Q: The target is the CdiI immunity protein domain-containing protein from Roseiarcus fermentans.

Target sequence: MEMAAPSDFYYLGSCFIRDDAPWGWNNFPEWAKQAIALTHLPPDKIESLKAFLDRILSSPDDKYVDSMWNEMGVSTIHVSPGGNSGGITRQWFTTIRELLDTVQVKSLE

Starting binder: PSEAEVEATLKELRKLVIEIRKARIEADRDRVLELFSQAKEAVAGKENPSLAQFFKSVTGVVDFALESADPRLARRARRQQ

In silico complex, binder last:
């Protein structure tokens, strides 16, 4: 059994899944900003999530980064199965990582 | 399972994920558990890599929602502010 990602990583992925969300890579930053806001994570969870994403992004292996994107659970919506992404998932994680520095998240606490 | 069955199951799981997030917001632990039971039933007996991978993410979502839906932990956290 491999060590799993933290549960807030999966929760963030779930926040990309919405009944009314428009899909399109031309709008990924806006889609991600909305998903992050929906997490309602407290600041300490935001910091730990940033640290986990930094660990993913430190890998030079795009196949590993693609696998972590698929594990996050957004892949059932937008990632081509069975092929390498050409670096797009690394770009998507990078966008999320940058947004976590700037988006205001209202905690439920 | 067929490609159509896998796709239909993934659609069902996505709807359940949305409901789990709503249940977390409402701090409704029993509803989170009920929704997880429905997710388990949805994938039961269906061996497919995409379903298994997405179900792993559903499990992570439920784990997080249960942590957040404990009213005693939420009350203690507020008191410690």
């Amino acid at each position: 059994m491999e060590m799993a990602a933290p549960s807030d990583f999966y929760y963030l992925g779930s926040c990309f899944i919405r009944d009314d969300a428009p899909w399109g890579w031309n709008n990924f930053p806006e889609w991600a900003k909305q998903a992050i806001a929906l997490t309602h994570l407290p600041p300490d969870k935001i910091e730990s999530l940033k640290a986990f994403l930094d660990r993913i992004l430190s890998s030079p292996d795009d196949k590993y980064v693609d696998s972590m994107w698929n594990e996050m659970g957004v892949s059932t919506i937008h990632v081509s199965p069975g092929g390498n992404s050409g670096g797009i998932t690394r770009q998507w994680f990078t966008t999320i990582r940058e947004l976590l520095d700037t988006v205001q998240v209202k905690s439920l606490e | 399972p067929s490609e159509a069955e896998v796709e239909a199951t993934l659609k069902e799981l996505r709807k359940l994920v949305i409901e789990i997030r709503k249940a977390r917001i409402e701090a409704d632990r029993d509803r989170v558990l009920e929704l997880f039971s429905q997710a388990k039933e949805a994938v039961a007996g269906k061996e497919n890599p995409s379903l298994a991978q997405f179900f792993k993410s559903v499990t992570g979502v439920v784990d997080f929602a249960l942590e957040s839906a404990d009213p005693r932990l939420a009350r203690r956290a507020r008191r410690q502010q």

A: Every structure and binding outcome here is a model's prediction, not a measurement.

Q: In the binder's first helix, R21 lies against target Y11, S14 and C15 and hydrogen-bonds to the backbone of S14 and I17. What does R21P do?

A: The variant is far less likely to bind, by the model, which finds no reliable placement for it. Proline cannot make those hydrogen bonds and probably distorts the helix too.

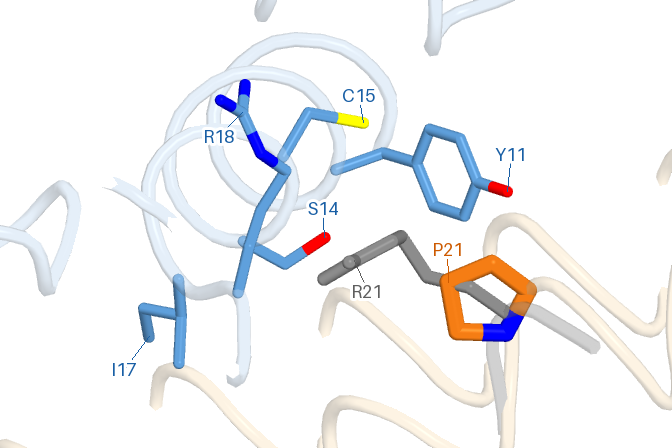
R21P laid onto the earlier pose near target Y11, S14, C15 and I17, with the old side chain gray, the new one orange and target residues blue. The close-ups each come from a single predicted structure, whose polar contacts are dashed; the discussion ignores those that don't recur across predictions.

Q: Binder V17 touches target S14, while F64, in the third helix, meets target S7, D8, Y11 and L41. What about V17K with F64T?

A: Predicted binding is much weaker, and the complex becomes uncertain. Lysine may crowd a close contact, and threonine offers far less surface than a ring; either could be responsible.

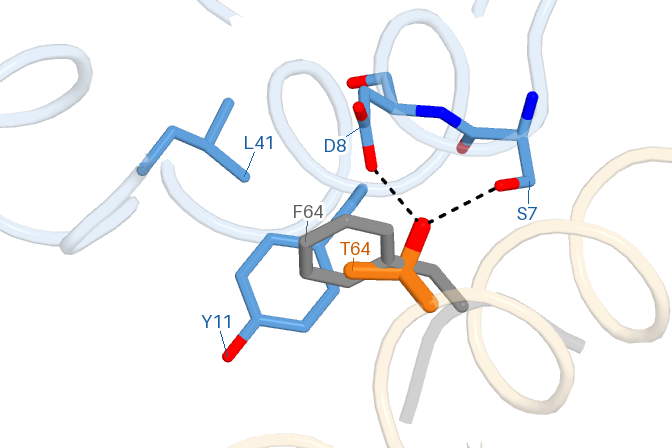
F64T with target S7, D8, Y11 and L41.

Q: Next come V61G and Q81H. Binder V61 rests against target Y10, Y11 and S14; Q81, at the chain's end, has no lasting contact.

A: The model rates binding far less likely and settles on no clear arrangement. Glycine removes a hydrophobic contact and tends to loosen helices, making V61G the likelier cause, though it is not tested alone.

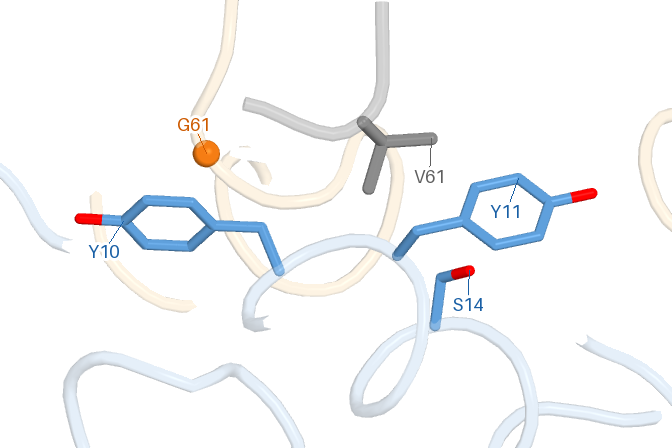
V61G laid onto the earlier pose beside target Y10, Y11 and S14.

Q: Binder I25, in the first helix, touches target L108. How does I25E fare?

A: It is predicted to bind more tightly and becomes the baseline. The glutamate only grazes target L38, H40 and L108. A polar group may suit this spot, but such light contacts do not explain the gain.

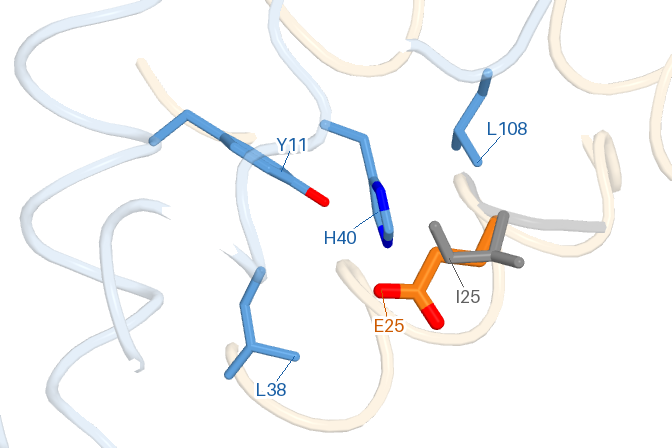
I25E near target Y11, L38, H40 and L108.

Q: And F54K with R75K? In the third helix, F54 meets target I17 and G73, while R75 makes no consistent contact.

A: This pair is much less likely to bind, by the model. K54 hydrogen-bonds to the backbone of target G73 but loses I17, and K75 stays unengaged. A polar bond is probably a poor substitute for the ring's hydrophobic contact.

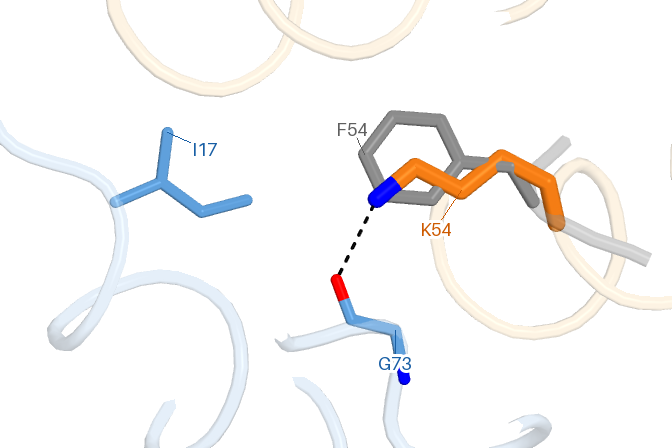
F54K with target I17 and G73.

Q: Neither T59 nor R72, both in the third helix, keeps hold of the target. What happens with T59D and R72Q?

A: Predicted binding weakens. Neither new residue engages the target, so contacts give no explanation. The binder does become more negative, which might matter against an acidic target.

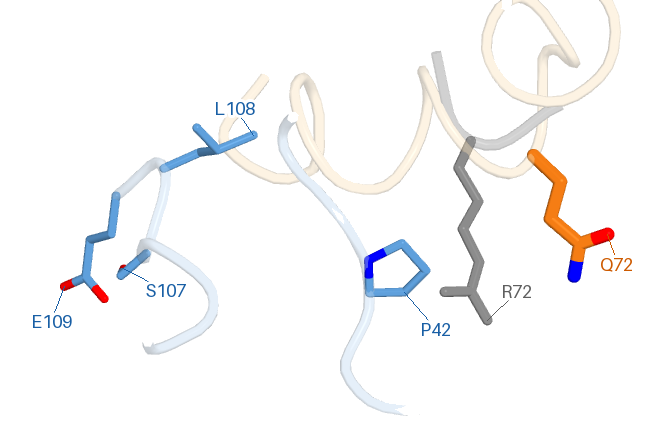
R72Q near target P42, S107, L108 and E109.

Q: What about R21K with S57R? Binder R21 bonds to the backbone of target S14 and I17, and S57, in the third helix, touches target Y10.

A: Binding becomes far less likely, by the model, with no dependable docking. Lysine keeps the charge but lacks arginine's broad hydrogen-bonding group, and arginine may be too big for position 57. The two effects cannot be separated.

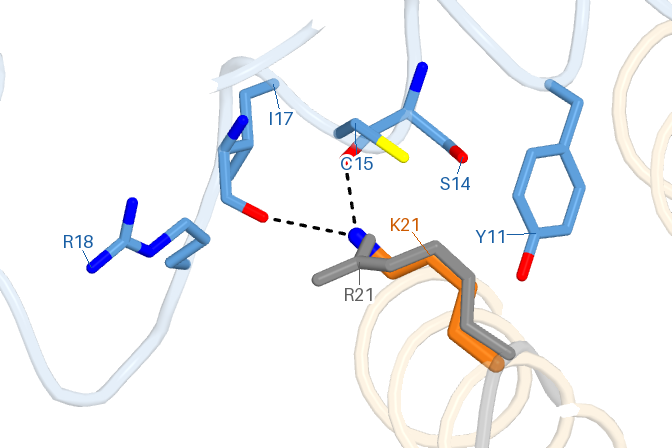
R21K with target Y11, S14, C15, I17 and R18.

Q: E12, in the first helix, has no regular partner on the target. What does E12R change?

A: The variant is predicted to bind more weakly. R12 finds no partner either, so the cause may lie within the binder. Adding positive charge is evidently no general remedy in these predictions.

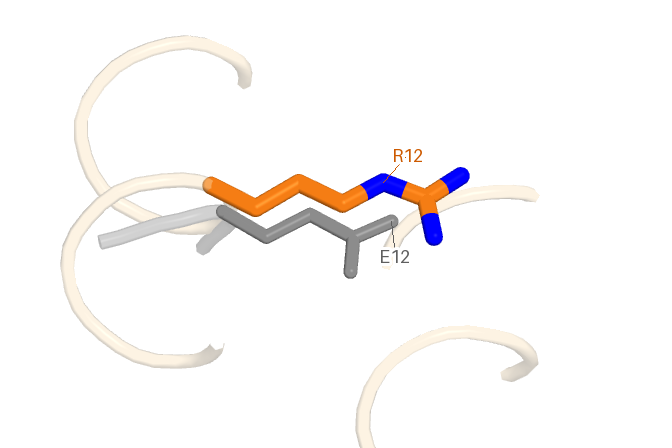
E12R, with no target residue close enough to draw.

Q: Now E41Q with S57A. E41, in the second helix, is clear of the target, and S57 touches target Y10.

A: The model favors tighter binding, and both mutations join the baseline. A57 still touches target Y10, while Q41 stays clear. Alanine may help by stabilizing the helix and facing the ring with a nonpolar group, though E41Q could contribute.

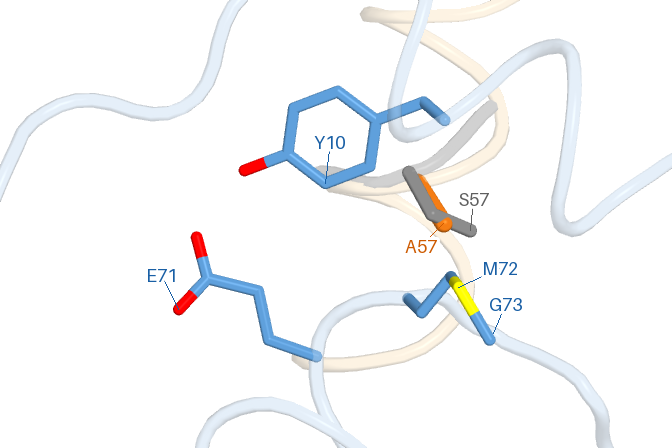
S57A near target Y10, E71, M72 and G73.

Q: How about A57F with D70E? Binder A57 sits against target Y10; D70, further along the helix, has no steady partner.

A: Much weaker binding is predicted. F57 reaches target Y10, G13, S14, I17, M72 and G73, and E70 stays free. However, binder F54 loses I17, and binder R24 loses L108 and its bond to the T39 backbone. The large ring seems to gain contacts by displacing its neighbors.

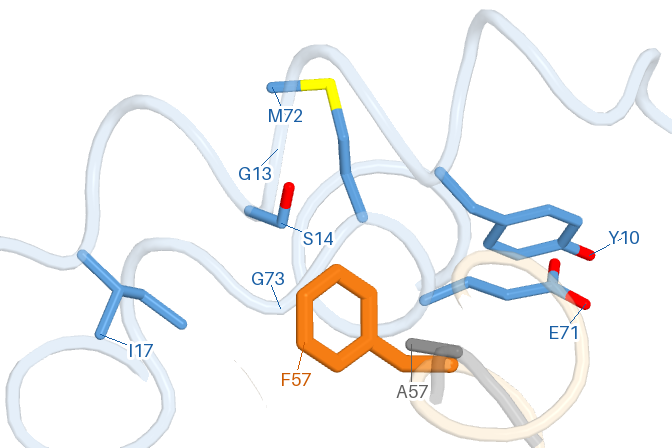
A57F among target Y10, G13, S14, I17, M72 and G73.

Q: Binder R72 still has no persistent contact. What does R72Q do alone?

A: It makes binding less likely, by the model, so it may account for some of the earlier loss with T59D. Q72 makes no lasting contact either. A longer-range attraction between arginine and target E109 is one possible reason.

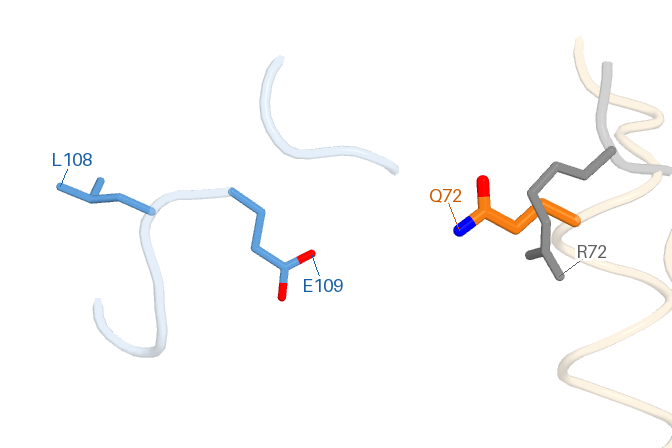
R72Q near target L108 and E109.

Q: Then A57V with P71A? Binder A57 touches target Y10, and P71, in the third helix, does not engage the target.

A: This variant is predicted to bind more tightly and is the new baseline. V57 keeps the Y10 contact, and A71 brushes target E109. Binder Q53 gains hydrogen bonds to target E71 and binder F55 reaches M1, although binder V61 loses Y10 and S14. Valine may fill its space better, or removing proline may relax the helix.

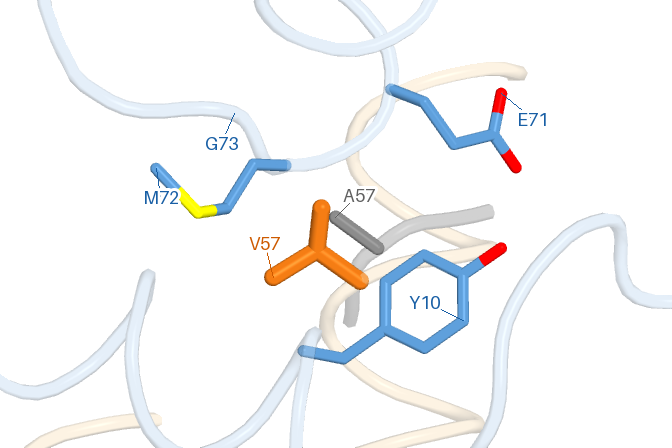
A57V near target Y10, E71, M72 and G73.

Q: Binder F64 now touches target S7, D8, Y11, L41 and K45, and nearby E67 forms a salt bridge with K45. What of F64Y with E67Q?

A: Predicted binding is about the same, so the baseline stays. Y64 keeps those contacts except D8, while Q67 only skims S7 and K45. A similar ring appears to serve, and the salt bridge looks dispensable.

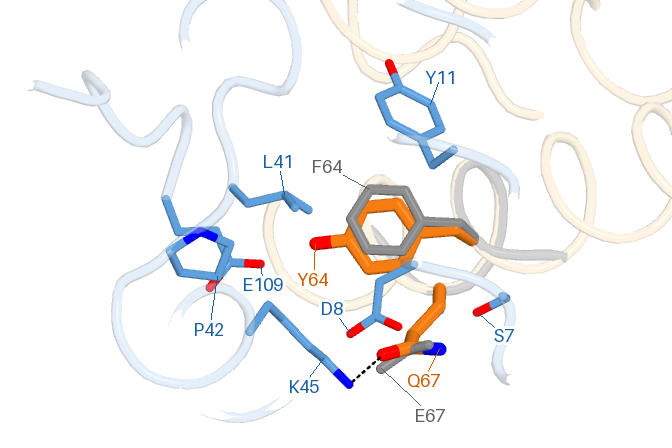
F64Y and E67Q with target S7, D8, Y11, L41 and K45.

Q: What about E67W with S68H? Binder E67 pairs with target K45, and S68 lightly touches target E109.

A: By the model, binding is far less likely. W67 lies against target P42, K45 and L108, and H68 grazes L108. Binder R24 loses its packing against Y11 and trades its backbone bonds to T39 and H40 for one to L38. The added bulk probably pushes it out of place.

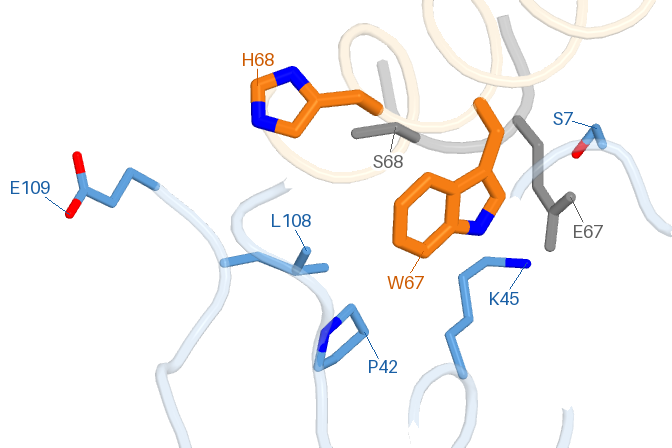
E67W and S68H near target P42, K45, L108 and E109.

Q: In the first helix, I18 contacts target I17, R18 and D19. How does I18L compare?

A: The prediction hardly moves, and the mutation is not kept. Leucine touches only target I17, suggesting that this hydrophobic contact matters more than the other two.

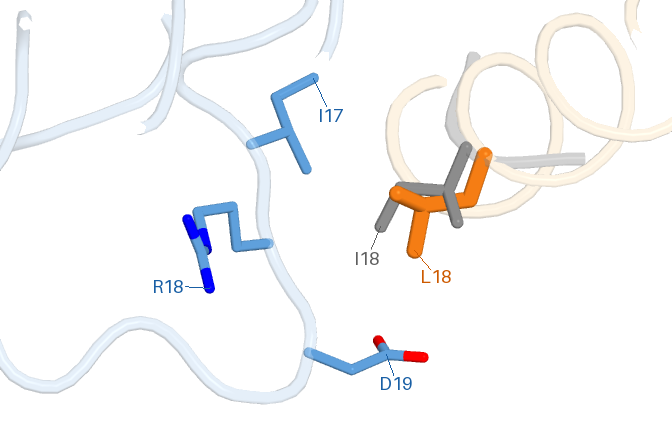
I18L with target I17, R18 and D19.

Q: Binder K56, in the third helix, touches target M1 and forms a salt bridge with E71. What follows from K56Q?

A: Weaker binding is predicted. Q56 hydrogen-bonds to target Y10 and E71, but binder Q53 loses its side-chain bond to E71 and binder F55 loses M1. Neutral hydrogen bonds apparently do not replace the charge pair.

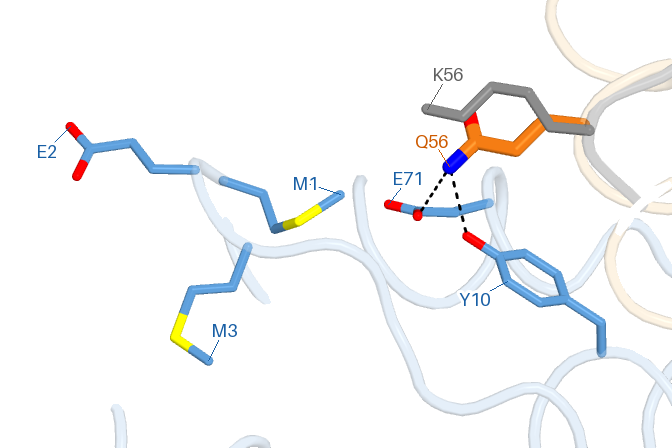
K56Q with target M1, Y10 and E71.

Q: And R21N with F64W? Binder R21 touches target Y11 and C15 and bonds to the S14 and I17 backbone; F64 spans target S7, D8, Y11, L41 and K45.

A: The model predicts much weaker binding. N21 bonds only to S14. W64 bonds to Y11 and the T39 backbone but leaves S7 and D8, while binder R24 loses T39, H40 and L108. Asparagine is probably too short, and tryptophan may intrude on R24's site.

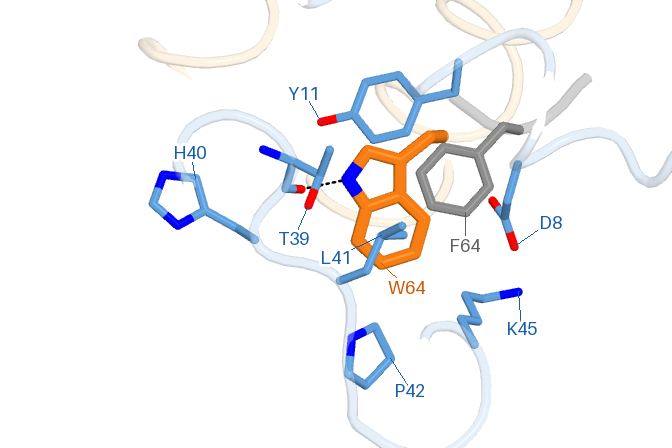
F64W with target Y11, T39, H40, L41, P42 and K45.

Q: What does E67D do, given binder E67's salt bridge with target K45?

A: Binding is about as likely as before, by the model, and the baseline is unchanged. The shorter aspartate no longer holds K45, further evidence that this bridge adds little.

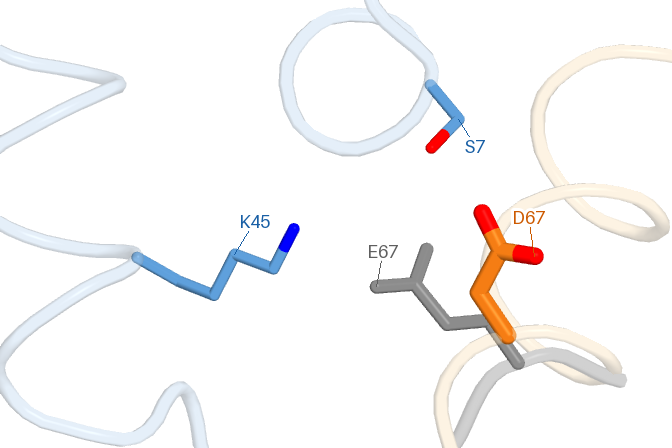
E67D near target S7 and K45.

Q: Consider R24I with E67Q. R24, in the first helix, hydrogen-bonds to target Y11 and the T39 and H40 backbone, and touches L108; E67 pairs with target K45.

A: The variant is predicted to bind far more weakly. I24 retains only a nonpolar contact with Y11, while Q67 hydrogen-bonds to K45. Since E67Q was tolerated alongside F64Y, the loss of arginine's hydrogen bonds is the probable cause.

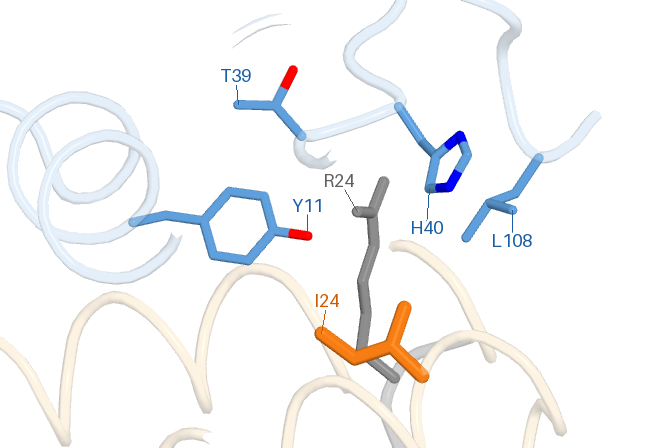
R24I with target Y11, T39, H40 and L108.

Q: Which design comes out best overall?

A: The baseline carrying I25E, E41Q, S57V and P71A. It is far more likely to bind than the start, by the model, and its interface is confidently predicted.

Final binder: PSEAEVEATLKELRKLVIEIRKAREEADRDRVLELFSQAKQAVAGKENPSLAQFFKVVTGVVDFALESADARLARRARRQQ

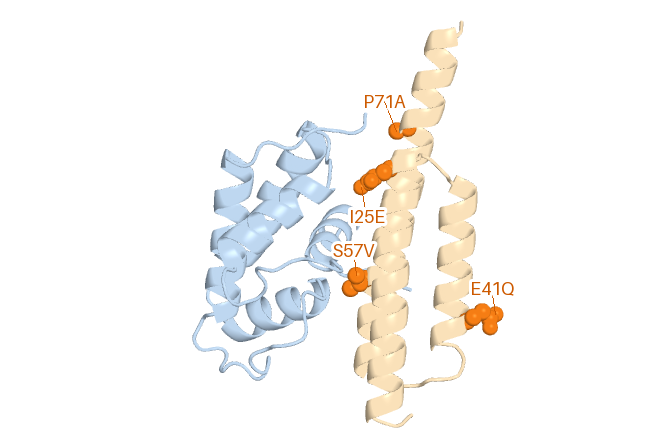
The final complex, with the target pale blue, the binder pale orange and side chains that differ from the start as orange spheres.

Q: What does this target want from a binder?

A: The predictions favor arginines at binder positions 21 and 24, long enough to lie against target Y11 and bond to the backbone at S14 and I17, and at T39 and H40. They favor hydrophobic contact with target I17 from binder F54 and from isoleucine or leucine at 18. Small nonpolar residues suit binder 57 and 61, beside target Y10 and Y11, and phenylalanine or tyrosine suits 64. Several of these preferences rest on paired mutations.

Around that core, the model prefers lysine at 56 opposite target E71, glutamate at 25 and arginine at 72, while the salt bridge from 67 seems optional. It disfavors variants that put proline or glycine at helical contact positions, lysine at 54, or oversized side chains at 57, 64 or 67, where extra contacts come with a displaced R24.